# Nanobody variants against a hemimethylated DNA-binding domain protein

The target is a bacterial hemimethylated DNA-binding domain-containing protein, possibly just one domain of it. The site combines strands bearing acidic and hydrophobic side chains with neighbouring loops and aromatic residues from helices. The binder is a 119-residue nanobody.

Target sequence: MSGSIGSSNGQSRDGSGAEARALFSPGQLIHHRLFDYRGVIVDVDATCQASEEWYERVARSRPPRDQPWYHVLVHGATHMTYVAQRNLEPDESGQPIAHPLLDHFFSVFREGRYETGDPVN

Starting binder: QVQLQESGGGLVQAGGSLRLSCAASGFSFSAHPMGWYRQAPGKEREFVAWIFSSGNTRYADSVKGRFTISRDNAKNTVYLQMNSLKPEDTAVYYCARIPDFPSDPALYWGQGTQVTVSS

Computed backbone of the complex, before any changes:
């Protein structure tokens, strides 16, 4: 059953705490406000799922943990990042993402967006 | 440092089931997507499944409907339930994690666990 494929194109709701609204969805291209890189979202968590230890060591800008956090494949790199909503904005270029794992998550690039479909290969 | 240790492999007849486990340590497990890959003799390592902290999953076409990936964040463990096994599922199965930083290799791997499906 593949009915859970990233169809987050429904109306976003800005709820506080438990209902904080995701502004971005899987397949969407984004730009990191602080570190000036591009990427594509592969999944979203409603709140930060990282341990307190990780957050204290890694999340140097101290973004809110009680808002959405995103798993992002970084353009031109081999790694993934975990990024708070506050640090992201839409990508204005619309250009494809270069990442070796891209086809593990998406099958089609269309109109500046990747589509989550059946599992890749 | 990141450590991944697979277990649960073995010999099983076609149509049978196995459940693989991967114990993970050295990173914030609950925040990281985890995956399974496999490598049959003489072939390249291929994608099997991913699971994200959201619970969303991805599967290779060859295993969709037969395999189920799951995770237990309290135990830092990812599982692969393999049902309706076929001889072509015979491979070493590897637990995988994507690095936080550029690295070589592009994925962290465990040592693998052998799954052999006999007809």

All structures and binding changes here come from computation, and none is measured. Numbering runs sequentially along each chain, with no antibody scheme. Each variant is built on the best design so far, called the reference, which is initially the starting binder.

## 1. P102Q

Is P102Q worth making in the binder?

Prediction: Probably not; binding is expected to fall. In CDR3, Pro102 rests against the target's His79, while the variant has no reliable pose. Proline's rigid ring may both supply a contact and hold the loop in shape.

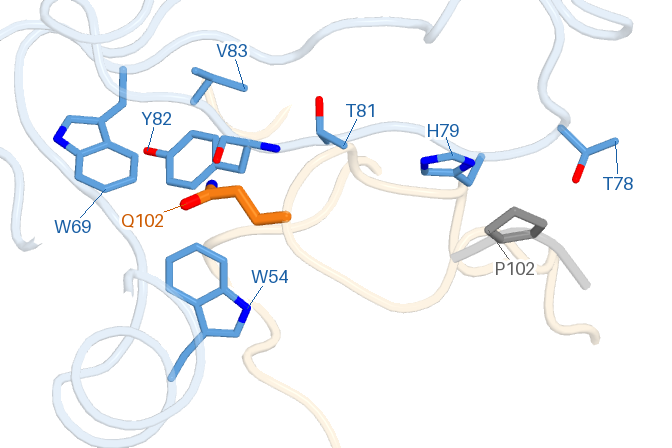
P102Q laid onto the reference pose, with the old side chain gray, the new one orange, and target residues including Thr78 and His79 blue. The close-ups each come from a single predicted structure, whose polar contacts are dashed; the discussion ignores those that don't recur across predictions.

## 2. R58T

Does R58T make the binder stickier?

Prediction: No, less sticky. Arg58 in CDR2 lies against the target's Phe105 and Thr116. Threonine is probably too short to cover that surface, though the variant cannot be placed with confidence.

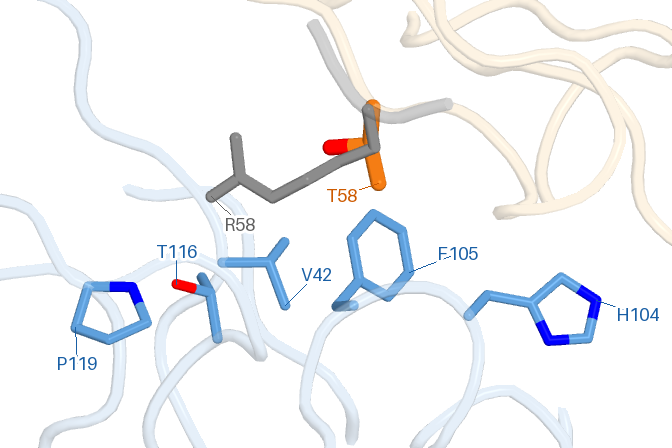
R58T near target Phe105 and Thr116.

## 3. I98L and F101Y

Do I98L and F101Y together impair binding?

Prediction: Yes, binding is impaired. In CDR3, Ile98 nestles among the target's His79, Met80 and Leu101, whereas the binder's Phe101 only grazes that histidine. Both swaps are conservative, yet no dependable pose emerges, and the contacts do not explain why.

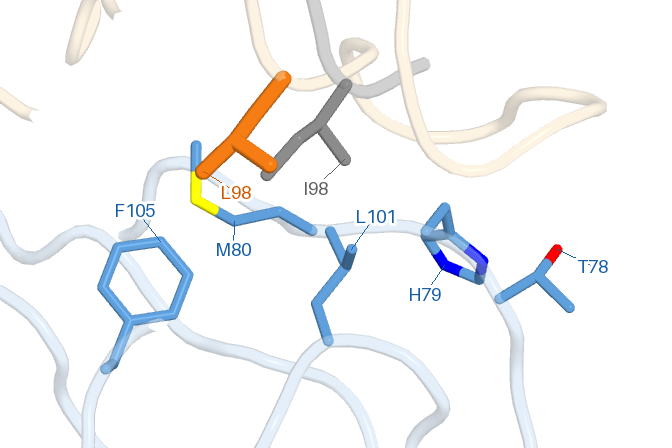
I98L near target His79, Met80 and Leu101.

## 4. F52V and S54I

With F52V and S54I, is binding tighter, looser or the same?

Prediction: Looser. The binder's Phe52 covers target Val42, Asp43, His71 and Phe105, and its Ser54 hydrogen-bonds to target Asp43 and Asp45. The new arrangement is uncertain. Valine offers less surface and isoleucine lacks a hydroxyl, so either could be responsible.

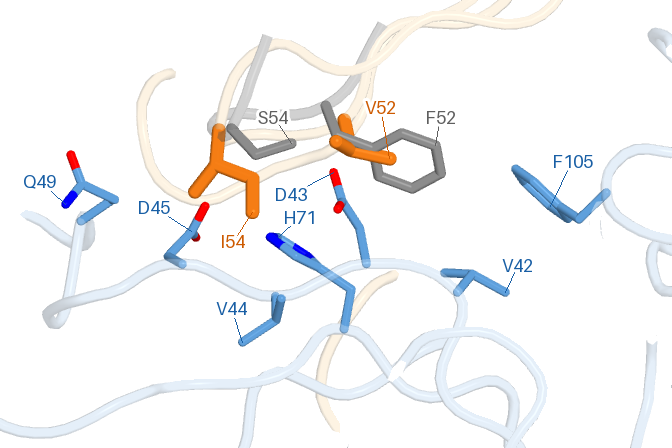
F52V and S54I overlaid on the reference pose, near target Val42, Asp43 and Asp45.

## 5. S53Q

True or false: with S53Q, the binder no longer binds as well as the reference?

Prediction: True, it binds less well. Ser53 in CDR2 hydrogen-bonds to the target's Asp45 and His71. Glutamine is also polar but may be too long for this spot, and its contacts remain unresolved.

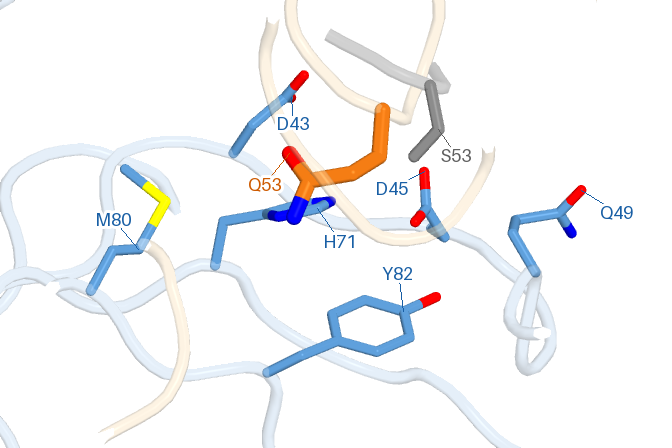
S53Q on the reference pose, near target Asp45, Gln49 and His71.

## 6. P33Y and I98D

Is the pair P33Y and I98D worthwhile?

Prediction: Probably not; weaker binding is expected. The binder's Pro33 and Ile98 both touch target Met80, and no trustworthy pose remains after the swaps. Tyrosine may crowd this hydrophobic patch, or aspartate may bring it a charge that is costly to bury.

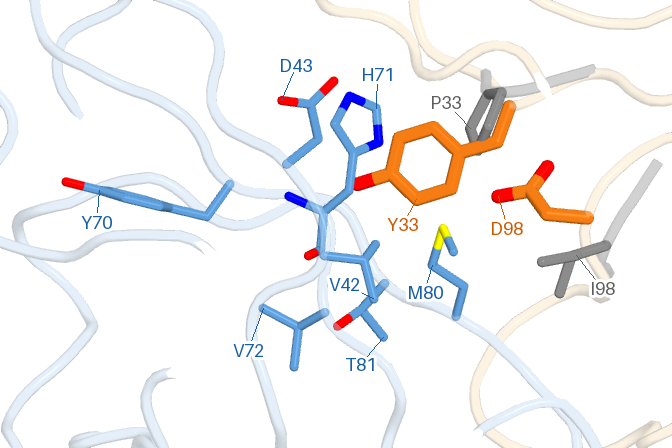
P33Y and I98D on the reference pose, near target His71 and Met80.

## 7. S53D and S54T

Do S53D and S54T make the binder stickier?

Prediction: No, it sticks less well. Both binder serines hydrogen-bond to the target strand carrying Asp43 and Asp45. Those acids would plausibly repel another aspartate, but the pose is unclear and the threonine's effect is not isolated.

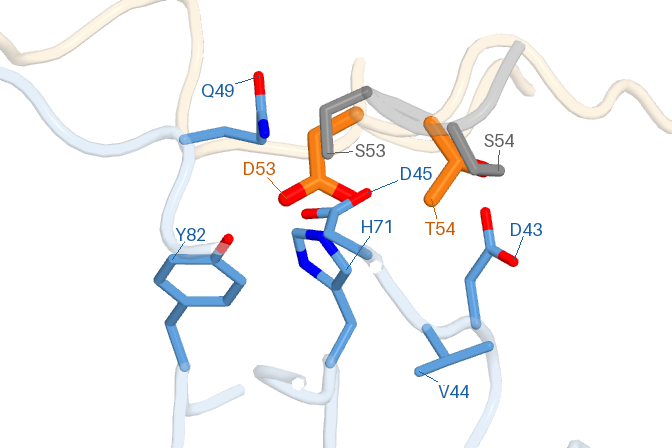
S53D and S54T on the reference pose, beside target Asp43 and Asp45.

## 8. P99G

Does P99G impair binding?

Prediction: No, it improves binding greatly. Gly99 keeps proline's backbone-to-backbone hydrogen bond with target Met80. The binder's Ala106 gains contact with target Leu101, while its Ile98 leaves target His79. Glycine's flexibility may let CDR3 settle with less strain. This variant becomes the reference.

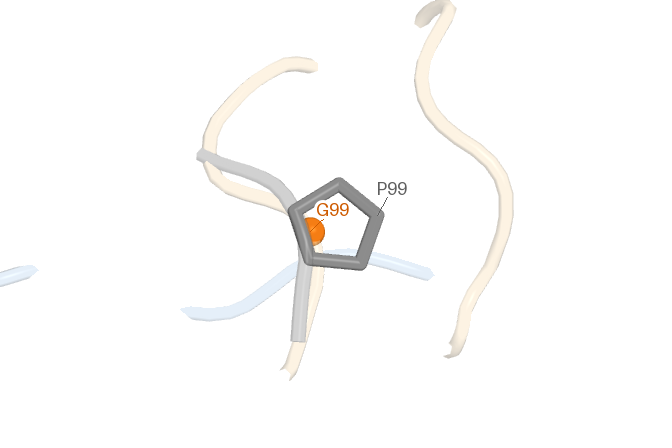
P99G, with no target residue close enough to be drawn.

## 9. W50Y, N56K and D104N

What is the verdict on W50Y, N56K and D104N: tighter, looser or the same?

Prediction: Much looser. In the reference, binder Trp50 leans on target Phe105, binder Asn56 hydrogen-bonds to target Asp43, and the backbone of binder Asp104 bonds to target Thr78. The variant has no convincing pose. A smaller ring at position 50 may contribute, but no swap can be singled out.

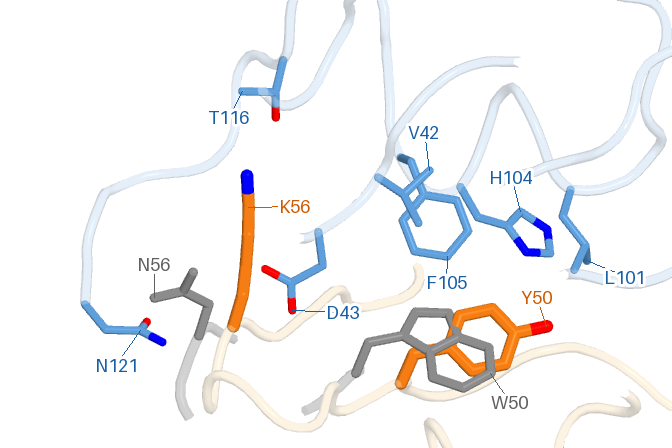
W50Y and N56K near target Asp43, His104 and Phe105.

## 10. F52I

True or false: F52I leaves the binder weaker than the reference?

Prediction: True, far weaker. The binder's Phe52 meets target Val42, Asp43 and Phe105, whereas isoleucine cannot be reliably positioned. Hydrophobicity alone seems insufficient. Like the earlier valine, isoleucine branches next to the backbone, which may fit poorly here.

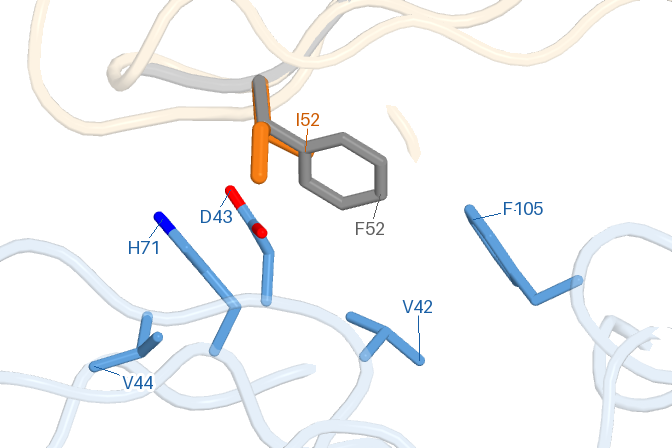
F52I on the reference pose, near target Val42, Asp43 and Phe105.

## 11. F52M and A106L

Are F52M and A106L worth making together?

Prediction: Probably, yes; a gain in binding is expected. The binder's Met52 retains target Asp43 and Phe105 but loses Val42. Its Leu106 reaches target Thr78 and Pro100 as well as Leu101. Among other shifts, binder Lys64 forms a salt bridge with target Asp118, and binder Asp104 loses its bond to target Thr78.

Leucine's wider coverage may help while unbranched methionine adapts to the space, although neither is tested alone. Both swaps enter the reference.

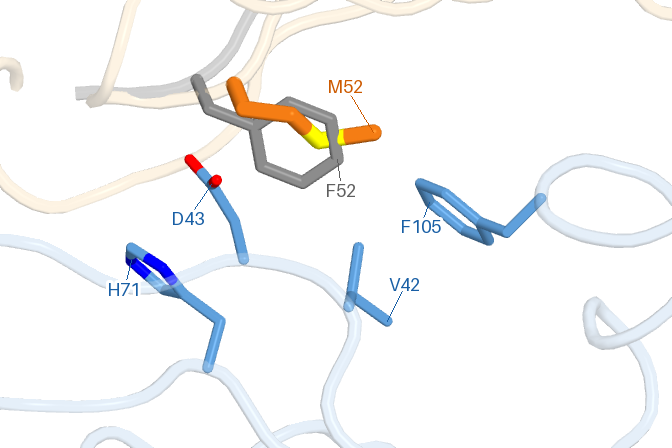
F52M near target Val42, Asp43 and Phe105.

## 12. A31S

Does A31S make the binder stickier?

Prediction: No, about equally sticky. In CDR1, Ser31 keeps alanine's contacts with target Gln49, Ala50 and Tyr82. Its backbone gains a hydrogen bond to target His71, while that of binder Ser54 loses one to target Asp43. These changes may cancel, and the reference keeps alanine.

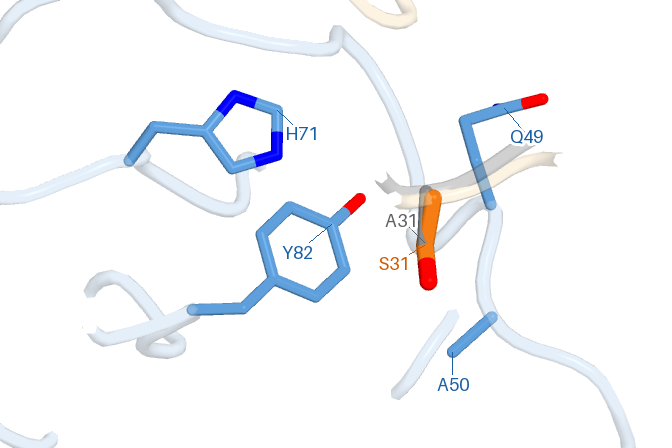
A31S near target Gln49, Ala50, His71 and Tyr82.

## 13. W50K

Does W50K impair binding?

Prediction: Yes, severely. The binder's Trp50 presents a broad aromatic surface to target Phe105. Lysine is narrow and charged, so it probably cannot replace that packing, and no credible pose is found.

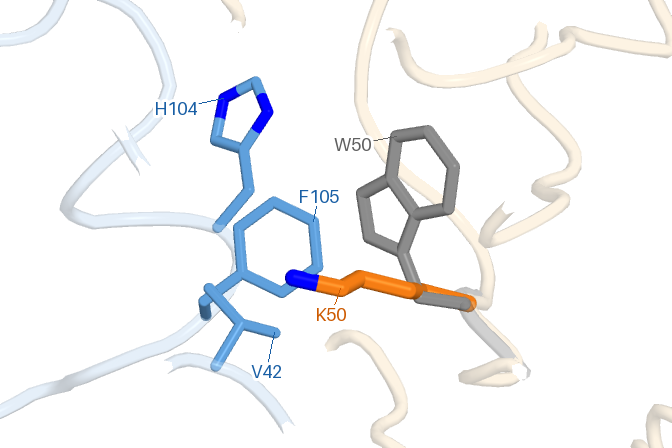
W50K on the reference pose, near target Val42, His104 and Phe105.

## 14. W50Y and L107N

Do W50Y and L107N give tighter, looser or unchanged binding?

Prediction: Much looser. The binder's Trp50 and Leu107 cover target Phe105 and Leu101, respectively. The variant's placement is uncertain, but both swaps reduce nonpolar surface over this patch, and either could account for the loss.

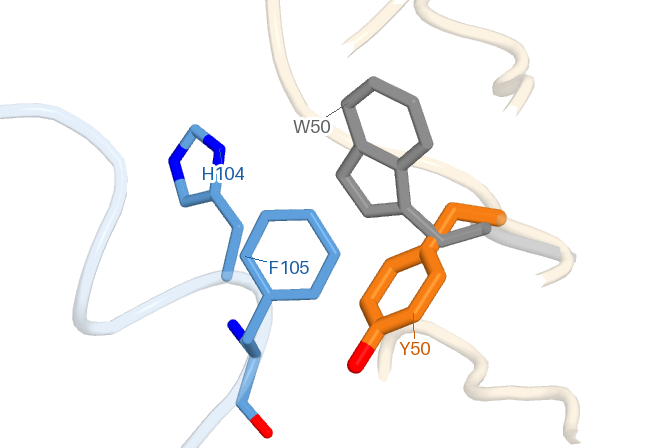
W50Y on the reference pose, beside target His104 and Phe105.

## 15. A31Q and G99S

True or false: with A31Q and G99S, binding falls short of the reference?

Prediction: True, it is weaker. The binder's Gln31 adds contact with target Trp54 and a backbone hydrogen bond to target His71, and its Ser99 keeps the bond to target Met80. Binder Ser53 gains bonds to target Asp43, while binder Ile98 loses target His79. Added contacts do not guarantee a predicted gain, and giving up glycine may outweigh them.

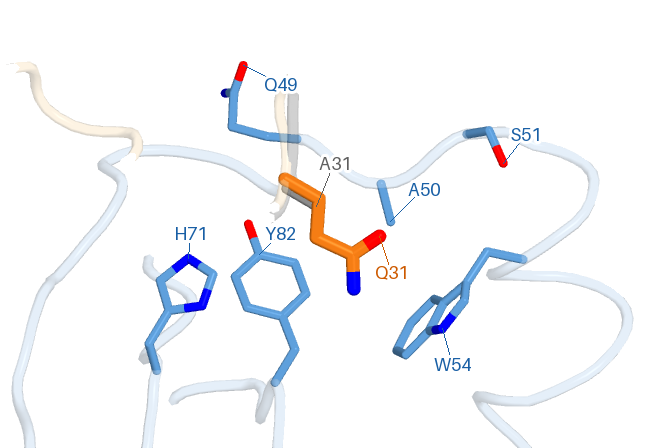
A31Q near target Gln49, Trp54 and Tyr82.

## 16. S28D, S53T and I98M

Is it worth combining S28D, S53T and I98M?

Prediction: Probably, yes; binding is expected to rise. The binder's Asp28 trades target Trp54 for Ala50 and Ser51, adding a hydrogen bond to that serine. Its Thr53 keeps the bond to target Asp45 and adds bonds to Asp43 and His71. Its Met98 exchanges target His79 for Leu73 while retaining Met80, Leu101 and Phe105. Binder Ala31 loses target Tyr82.

Both hydrogen bonding and hydrophobic fit may improve, but the credit belongs to the set. All three swaps are carried forward.

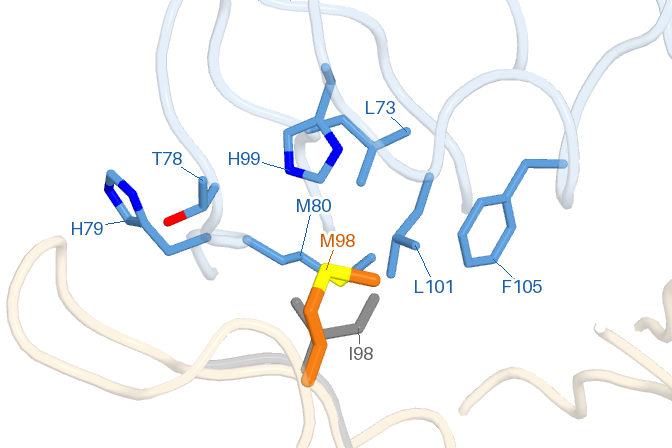
I98M among target Leu73, Met80, Leu101 and Phe105.

## 17. D28S, P33H and S54H

Do D28S, P33H and S54H make the binder stickier?

Prediction: No, far less sticky. In the reference, binder Asp28 bonds to target Ser51, binder Pro33 sits against target His71 and Met80, and binder Ser54 bonds to the acidic strand. The variant yields no firm pose. Histidine may be too bulky at either position, though the swaps cannot be separated.

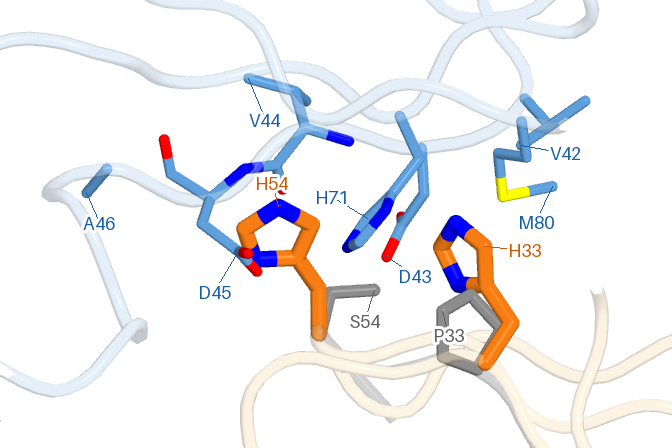
P33H and S54H on the reference pose, near target Asp43, His71 and Met80.

## 18. G99S

Does G99S alone impair binding?

Prediction: Yes, by a wide margin. The binder's Ser99 preserves the backbone bond to target Met80, so the contacts do not explain the drop. Since glycine outperforms both proline and serine, the loop may need a backbone shape that glycine adopts most easily.

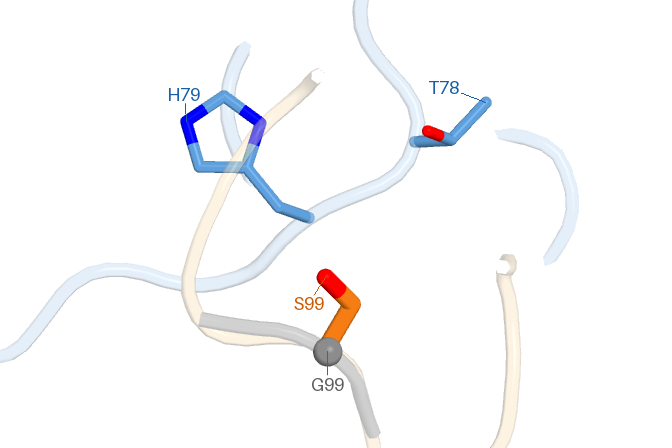
G99S near target Thr78 and His79.

## 19. P33N and L106P

What is the verdict on P33N with L106P: tighter, looser or the same?

Prediction: Much looser. Binder Pro33 touches target His71 and Met80, and binder Leu106 spans target Thr78, Pro100 and Leu101. Asparagine may be too polar, or proline may distort CDR3. With paired swaps and no reliable pose, the cause stays open.

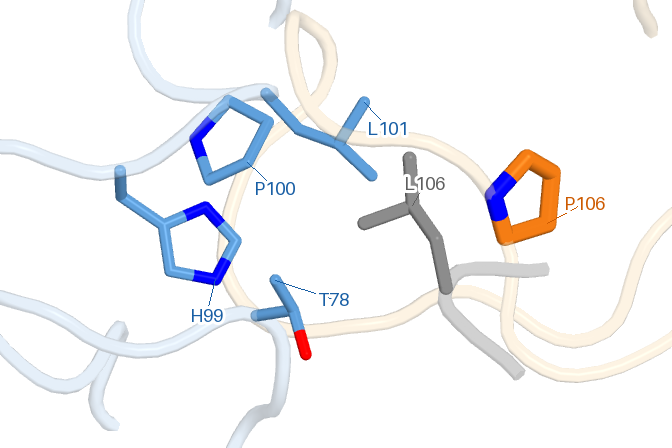
L106P on the reference pose, near target Thr78, Pro100 and Leu101.

## What this target wants

The best design is variant 16, which carries S28D, F52M, S53T, I98M, P99G and A106L. Its interface is modelled with confidence, and it is predicted to bind far better than the start.

Final binder: QVQLQESGGGLVQAGGSLRLSCAASGFDFSAHPMGWYRQAPGKEREFVAWIMTSGNTRYADSVKGRFTISRDNAKNTVYLQMNSLKPEDTAVYYCARMGDFPSDPLLYWGQGTQVTVSS

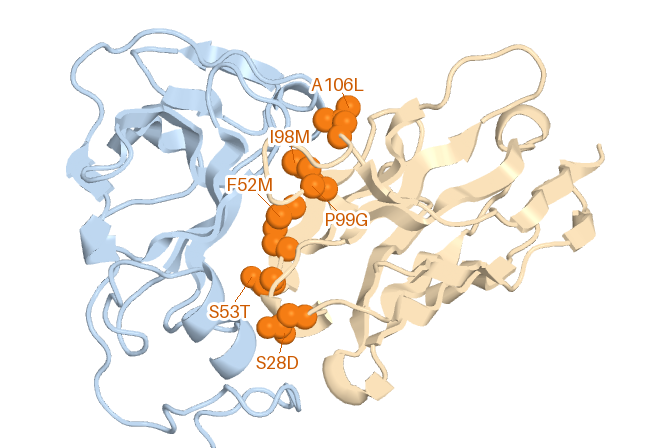
The final complex, with the target pale blue, the binder pale orange and side chains that differ from the start as orange spheres.

The predictions favor broad hydrophobic cover over the target's Leu73, Met80, Leu101 and Phe105. The binder supplies it through Pro33, Trp50, Met52, Met98, Leu106 and Leu107, although both methionines and Leu106 are supported only in combination with other swaps. The clearest single preference is glycine at binder position 99, whose backbone bonds to target Met80.

Facing the target's Asp43 and Asp45, the predictions favor small hydroxyl side chains: serine or threonine at binder position 53 and serine at 54. Around the edges, they favor keeping the binder's Arg58 and Pro102, and accept its Asp28 beside target Ser51. The framework's Tyr37 and Phe47 meet target His104 and its Lys64 pairs with target Asp118, but no variant tests them.

On the same predicted evidence, avoid lysine at binder position 50, branching next to the backbone at 52, glutamine at 53, and proline or serine at 99. Bulky residues at 33 or 54, aspartate at 53 or 98, tyrosine at 50, proline at 106 and asparagine at 107 also look unfavorable, though each appears only alongside other swaps.